The target is a DUF6922 domain-containing protein from the Parcubacteria group.

Target sequence: MKQGDSNNPIEPIEFRPALFWDVDPKTIDPEKNARYIIERILDFGNDYEIRWVWKFYSRDLISDVVGKSRGLFPRTKVFWNLLLANK

Starting minibinder sequence: GKISLSEKTQKEVKEILKEIEKEDPKVKDEQKKKLKEILEKVKKATAENLIDTIIDLIVSYVRSEALGQPLANKAFEVIIRDLIKKKAEQQ

Predicted starting complex, target first:
């Protein structure tokens, strides 16, 4: 039942301290902390980081994060939800 | 296939441009530049790259609200909704 296998050849990006100000970036694990990464990058990431999120994580995981997040900006949720619902 | 904005959306964008023209020269120029950038991205959209075009616009839209460009933001909203509708129509 694995969809969007996150274990893939795309290398993780460097997690910038300015983007992840509340933790030591070296402790961020792309697999364990996926939801935190998705939420932070969709609101605050640059084009490169956002495209990396869309390549690295499954559409189902991204959709779940966007749908359930209480921290994302409303306008981030509106358009990403609309896009994800239509694939 | 080339992607074109609906007639309704084209009319709305034209009305937004009229409102931008009423702004002070510096504010007007900044928002016209942003609107031109939006429309250039849309002009290059095809059925094959429509999803990438939509993502680029959403990213730009989130950042534009943070920069306080309300008329450019309105143009983003109208255009993004139109393109998402066209994406859904592709099946």
């Amino acid at each position: 039942m694995k969809q969007g296998d996150s274990n893939n050849p795309i290398e993780p990006i460097e997690f910038r301290p300015a983007l992840f100000w509340d933790v030591d970036p070296k402790t961020i694990d792309p697999e364990k902390n996926a939801r935190y990464i998705i939420e932070r990058i969709l609101d605050f990431g640059n084009d490169y980081e956002i495209r990396w999120v869309w390549k690295f994580y499954s559409r189902d995981l991204i959709s779940d994060v966007v749908g359930k997040s209480r921290g994302l900006f409303p306008r981030t949720k509106v358009f990403w939800n609309l896009l994800l619902a239509n694939k | 296939g080339k992607i074109s904005l609906s007639e309704k959306t084209q009319k709305e964008v034209k009305e937004i441009l009229k409102e931008i023209e009423k702004e002070d020269p510096k504010v007007k120029d900044e928002q016209k530049k942003k609107l031109k950038e939006i429309l250039e991205k849309v002009k290059k959209a095809t059925a094959e790259n429509l999803i990438d075009t939509i993502i680029d616009l959403i990213v730009s839209y989130v950042r534009s609200e943070a920069l306080g460009q309300p008329l450019a933001n309105k143009a983003f909203e109208v255009i993004i909704r139109d393109l998402i509708k066209k994406k859904a129509e592709q099946q």

All structures and binding changes described here are computational predictions, not experimental observations.

## Candidate 1: Ile58Gly

Binder Ile58, in helix 3, rests against target Phe79 and Trp80. What happens when Ile58Gly removes its side chain?

Prediction: The candidate is predicted to bind better than the start. Gly58 only grazes Phe79, but binder Ile54 shifts from target Leu83 to Phe79, and binder Ile55 from target Trp80 to Ile50. Removing bulk may let the helix settle differently. This candidate becomes the template, the design on which further mutations are made.

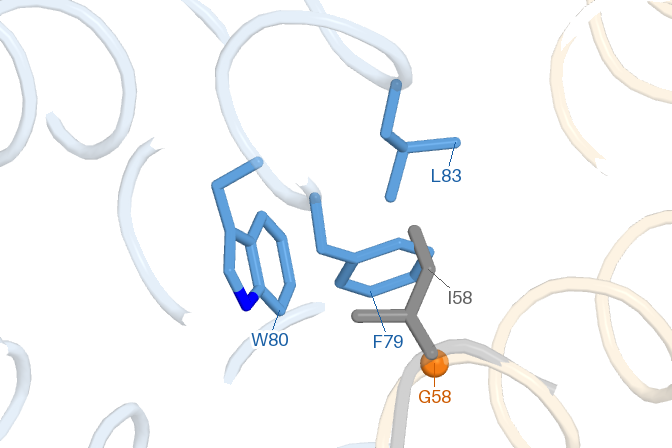
Ile58Gly near target Phe79, Trp80 and Leu83, with the old side chain gray, the new residue orange and the target blue. Here and below, any dashes link polar atoms that lie close in one sampled model; a bond that most other predictions lack is treated as absent in the text.

## Candidate 2: Tyr61Asn

In helix 3, binder Tyr61 lies against target Arg75, Val78 and Phe79, with a backbone hydrogen bond to Arg75. How does Tyr61Asn fare?

Prediction: Predicted binding is weaker, so the template stays. Asn61 keeps the hydrogen bond but loses the packing, probably because a small polar group cannot cover this surface as a ring does.

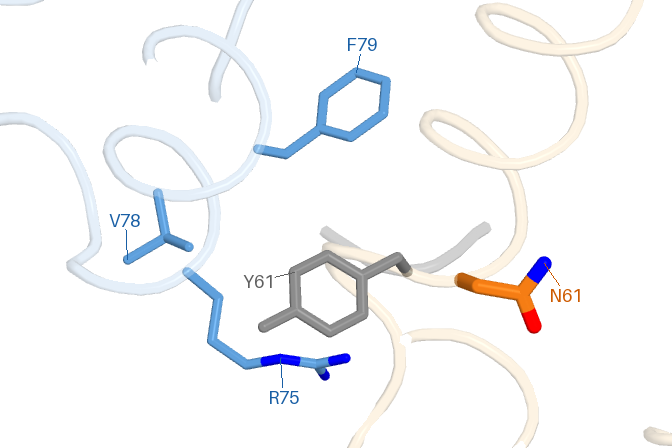
Tyr61Asn beside target Arg75, Val78 and Phe79.

## Candidate 3: Ile55Arg and Val62Arg

On helix 3, binder Ile55 touches target Ile50, Arg51 and Trp54, while binder Val62 touches target Thr76 and has a backbone hydrogen bond to Arg75. What do Ile55Arg and Val62Arg do together?

Prediction: Predicted affinity falls sharply, and both are dropped. The binder cannot be placed reliably, leaving its contacts unknown. Long, charged side chains may fit poorly near the target's own arginines, but neither mutation can be blamed alone.

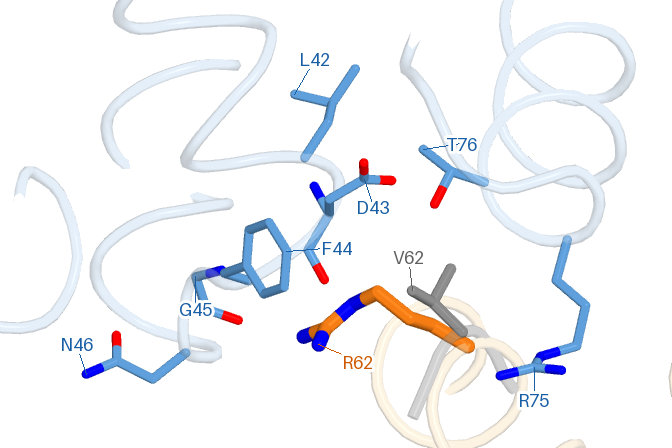
Val62Arg, overlaid on the template's pose, near target Asp43, Phe44, Arg75 and Thr76.

## Candidate 4: Ile80Trp

From helix 4, binder Ile80 contacts target Phe79. What follows from Ile80Trp?

Prediction: A large predicted loss leaves the template unchanged. No dependable arrangement of the complex emerges; tryptophan may be too bulky for the space beside Phe79.

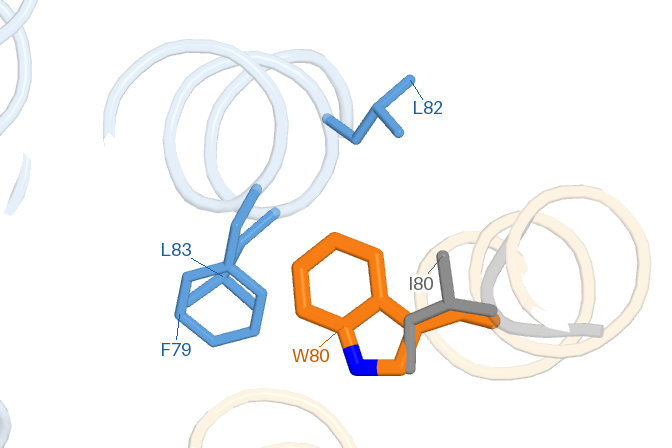
Ile80Trp with target Phe79, Leu82 and Leu83.

## Candidate 5: Asp56Pro

Binder Asp56, in helix 3, forms a salt bridge with target Arg51 but sits near the like-charged target Asp47. What does Asp56Pro change?

Prediction: Predicted binding is about the same, and the template keeps aspartate. Pro56 touches Asp47, while binder Val59 loses that contact. Relief from repulsion may offset the missing salt bridge.

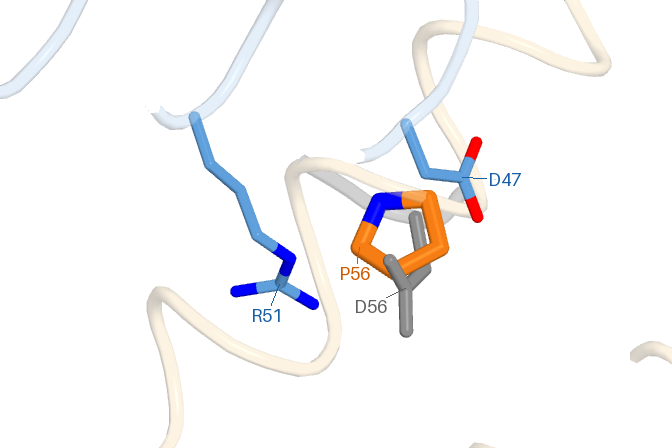
Asp56Pro near target Asp47 and Arg51.

## Candidate 6: Arg63Pro

Late in helix 3, binder Arg63 leans on target Phe44 and hydrogen-bonds to the target's loop backbone at Phe44 and Gly45. How does Arg63Pro compare?

Prediction: This candidate is predicted to bind far worse and is set aside. Its placement is too uncertain to read contacts from. The cause could be the lost hydrogen bonds or proline's tendency to distort a helix.

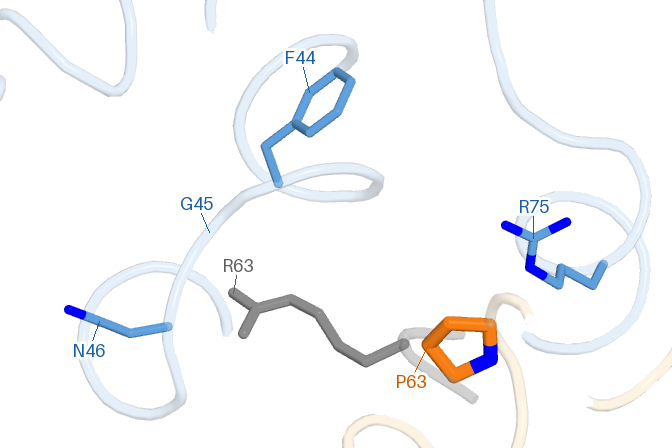
Arg63Pro beside target Phe44, Gly45, Asn46 and Arg75.

## Candidate 7: Val62Leu and Ile84Met

Binder Val62 meets target Arg75 and Thr76, and binder Ile84, in helix 4, nestles against target Leu82 and Leu83. What comes of lengthening both with Val62Leu and Ile84Met?

Prediction: Predicted affinity falls, so neither is kept. Leu62 adds packing against target Arg75 and Phe79. Met84 keeps Leu83, leaves Leu82 and makes a backbone hydrogen bond to target Asn86. Binder Ile54 and Ile55 lose target Phe79 and Ile50, respectively, suggesting that one or both mutations disturb the fit elsewhere.

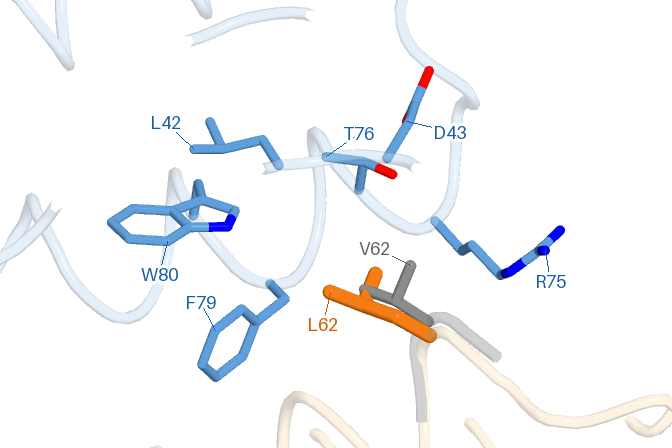
Val62Leu among target Asp43, Arg75, Thr76 and Phe79.

## Candidate 8: Arg63Gly

Binder Arg63 still hydrogen-bonds to the backbone of target Phe44 and Gly45. What is the effect of Arg63Gly?

Prediction: Predicted affinity barely moves, and the template stands. Gly63 has no lasting contact with the target, so the arginine's bonds appear dispensable. That points to backbone distortion as the likelier problem with proline here.

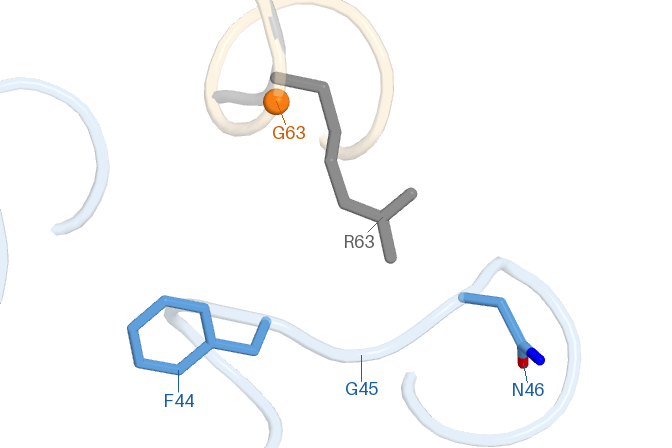
Arg63Gly near target Phe44, Gly45 and Asn46.

## Candidate 9: Tyr61Thr

Binder Tyr61 spans target Arg75, Val78 and Phe79. What happens with the short, branched side chain of Tyr61Thr?

Prediction: The result is a predicted loss, and tyrosine stays. Thr61 makes no consistent target contact. Although binder Val62 now packs against Arg75, the missing ring probably matters more, as with asparagine.

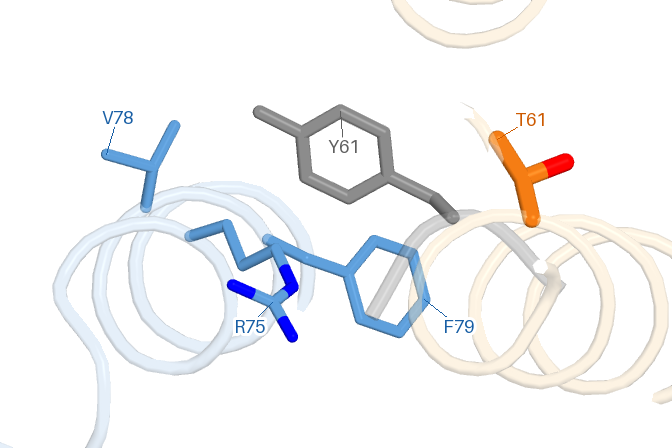
Tyr61Thr with target Arg75, Val78 and Phe79.

## Candidate 10: Ile55Leu and Ala88Trp

Binder Ile55 sits against target Ile50, Arg51 and Trp54, while binder Ala88, in helix 4, touches target Asn86. How do Ile55Leu and Ala88Trp fare together?

Prediction: Predicted binding is much stronger, and both join Gly58 in the template. Leu55 contacts target Arg51, Trp54 and now Trp80, while Trp88 hydrogen-bonds to the backbone of target Leu83. Leucine branches farther from the backbone, which may suit this aromatic patch, and tryptophan's ring NH may anchor helix 4. Their contributions cannot be separated.

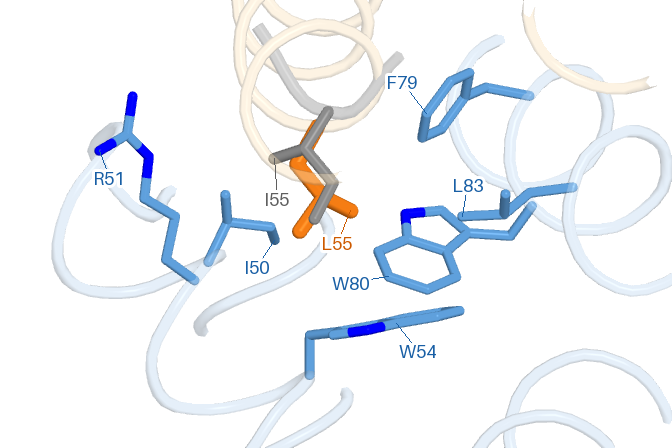
Ile55Leu among target Ile50, Arg51, Trp54 and Trp80.

## Candidate 11: Lys87Tyr

Binder Lys87, in helix 4, has no regular partner on the target. What does Lys87Tyr do?

Prediction: Predicted affinity rises, and the mutation enters the template. Tyr87 lies against target Trp54, probably extending the interface with a ring that covers tryptophan better than a flexible, charged lysine can.

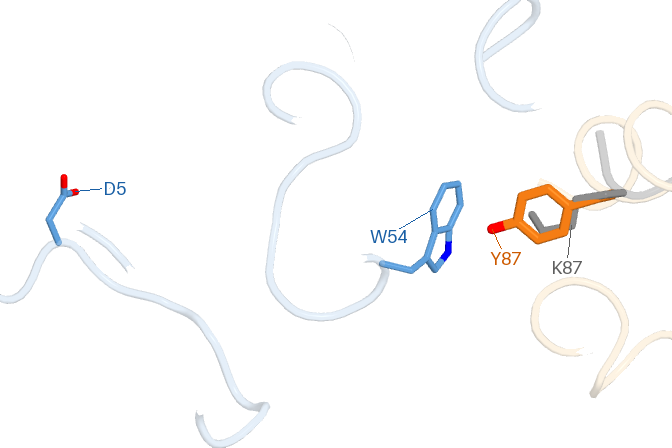
Lys87Tyr near target Asp5 and Trp54.

## Candidate 12: Phe76Met

In helix 4, binder Phe76 only brushes target Phe79. How does Phe76Met compare?

Prediction: Predicted binding is essentially unchanged, and the template keeps phenylalanine. Met76 finds no stable target contact, suggesting a peripheral position. Binder Trp88 also loses touch with target Trp54, at no evident cost.

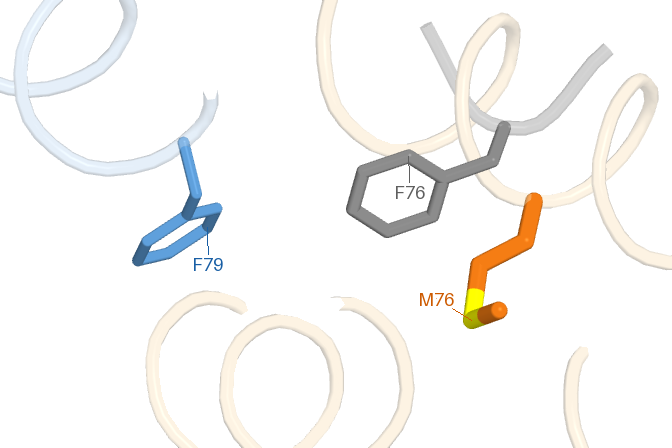
Phe76Met beside target Phe79.

## Candidate 13: Leu55His

In the current template, binder Leu55 contacts target Ile50, Arg51, Trp54 and Trp80. What follows when Leu55His puts a ring there?

Prediction: The candidate is predicted to bind worse and is not retained. His55 touches the same residues, though binder Asp56 stops packing against target Asp47. A polar ring is probably less suited to this largely hydrophobic patch.

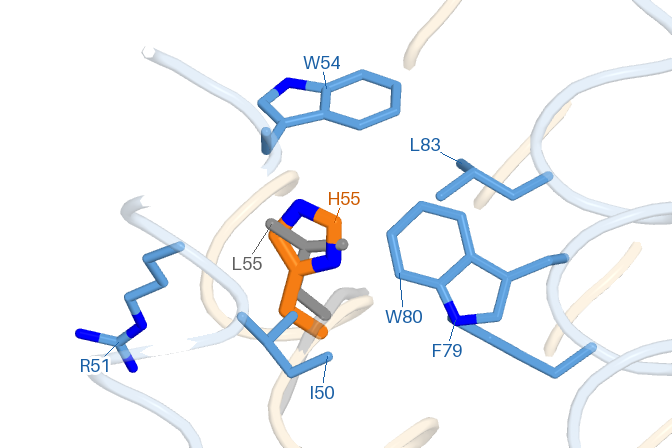
Leu55His with target Ile50, Arg51, Trp54 and Trp80.

## Candidate 14: Leu55Met

Binder Leu55 fills that same patch beside target Trp54 and Trp80. What about Leu55Met, which keeps the position hydrophobic?

Prediction: Predicted affinity falls, so leucine remains. Met55 keeps leucine's partners and adds target Leu83, but binder Asp56 loses its packing with target Asp47 and its salt bridge to Arg51. Shape seems to matter alongside hydrophobicity, with the longer chain perhaps nudging the helix.

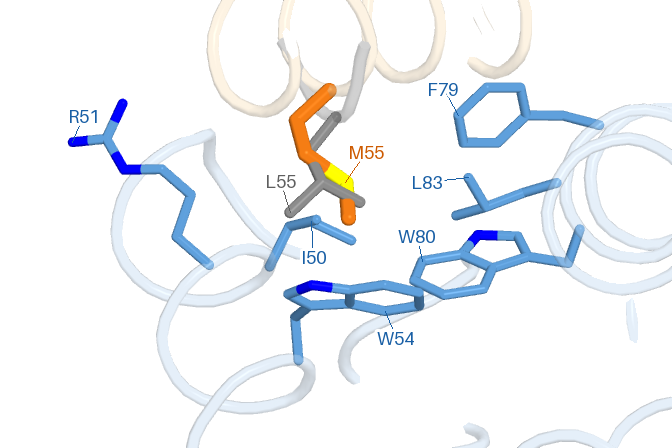
Leu55Met near target Ile50, Trp54, Trp80 and Leu83.

## Candidate 15: Ile84Tyr

Binder Ile84 rests on target Leu82 and Leu83. How does Ile84Tyr fare?

Prediction: Predicted binding is far weaker, and the template keeps isoleucine. Tyr84 touches both leucines and adds a hydrogen bond to the Leu83 backbone, while binder Arg81 loses Leu82 and binder Asp56 loses packing with target Asp47. Crowding is possible, but the contacts do not explain so large a change.

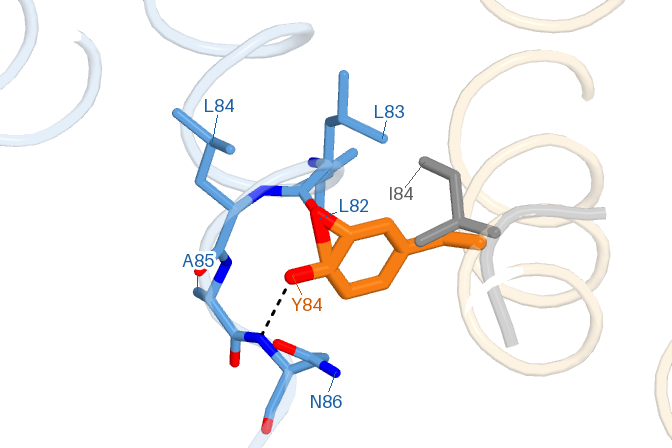
Ile84Tyr beside target Leu82, Leu83 and Asn86.

## Candidate 16: Ile54Ser and Tyr61Phe

In helix 3, binder Ile54 touches target Phe79, and binder Tyr61 covers target Arg75, Val78 and Phe79. What results from combining Ile54Ser and Tyr61Phe?

Prediction: There is no clear predicted gain or loss, so neither is carried forward. Ser54 scarcely reaches Phe79, while Phe61 preserves tyrosine's contacts. Unless the mutations offset each other, both the bulk at position 54 and the hydroxyl at 61 seem expendable.

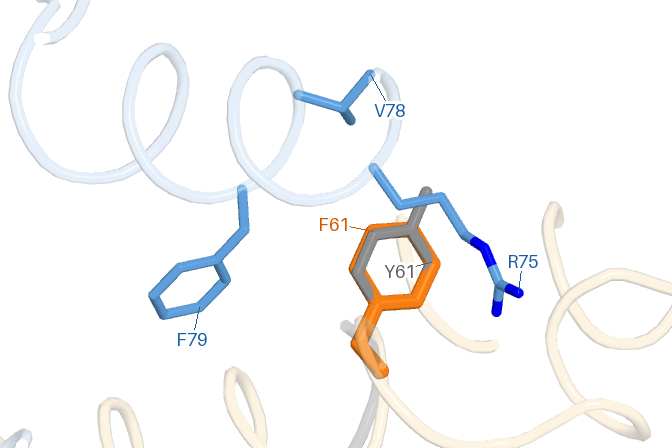
Tyr61Phe with target Arg75, Val78 and Phe79.

## What the predictions favor

The best design overall is candidate 11, carrying Ile55Leu, Ile58Gly, Lys87Tyr and Ala88Trp. It is predicted to bind far better than the start, and its interface is modelled with confidence.

Final sequence: GKISLSEKTQKEVKEILKEIEKEDPKVKDEQKKKLKEILEKVKKATAENLIDTILDLGVSYVRSEALGQPLANKAFEVIIRDLIKKYWEQQ

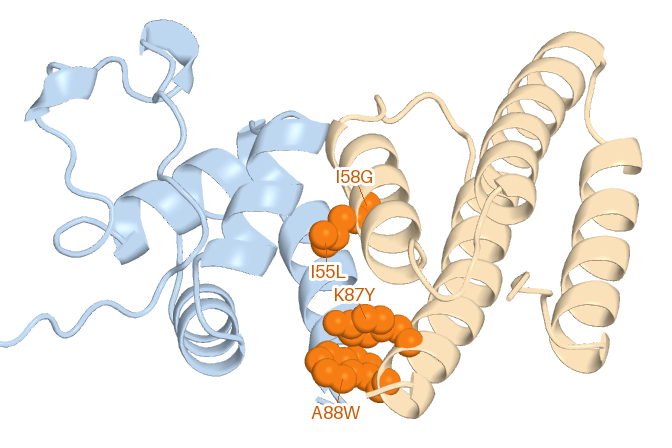
The whole final complex, with the target pale blue, the binder pale orange and side chains that differ from the start as orange spheres.

The predictions favor closely fitted hydrophobic side chains against the target's helices. On binder helix 3, that means leucine at 55 against target Trp54 and Trp80, glycine rather than isoleucine at 58, and an aromatic ring at 61 over target Arg75, Val78 and Phe79. On helix 4, they favor isoleucines at 80 and 84 against target Phe79, Leu82 and Leu83, and tyrosine at 87 against target Trp54. Tryptophan at 88 and valine at 62 also belong to the favored design, though their support comes only from paired mutations.

Binder positions 54, 56 and 76 appear more tolerant, and 63 accepts glycine. The predictions argue against large aromatics at 80 or 84, small polar residues at 61, histidine or methionine at 55, arginines at 55 and 62 together, and proline at 63.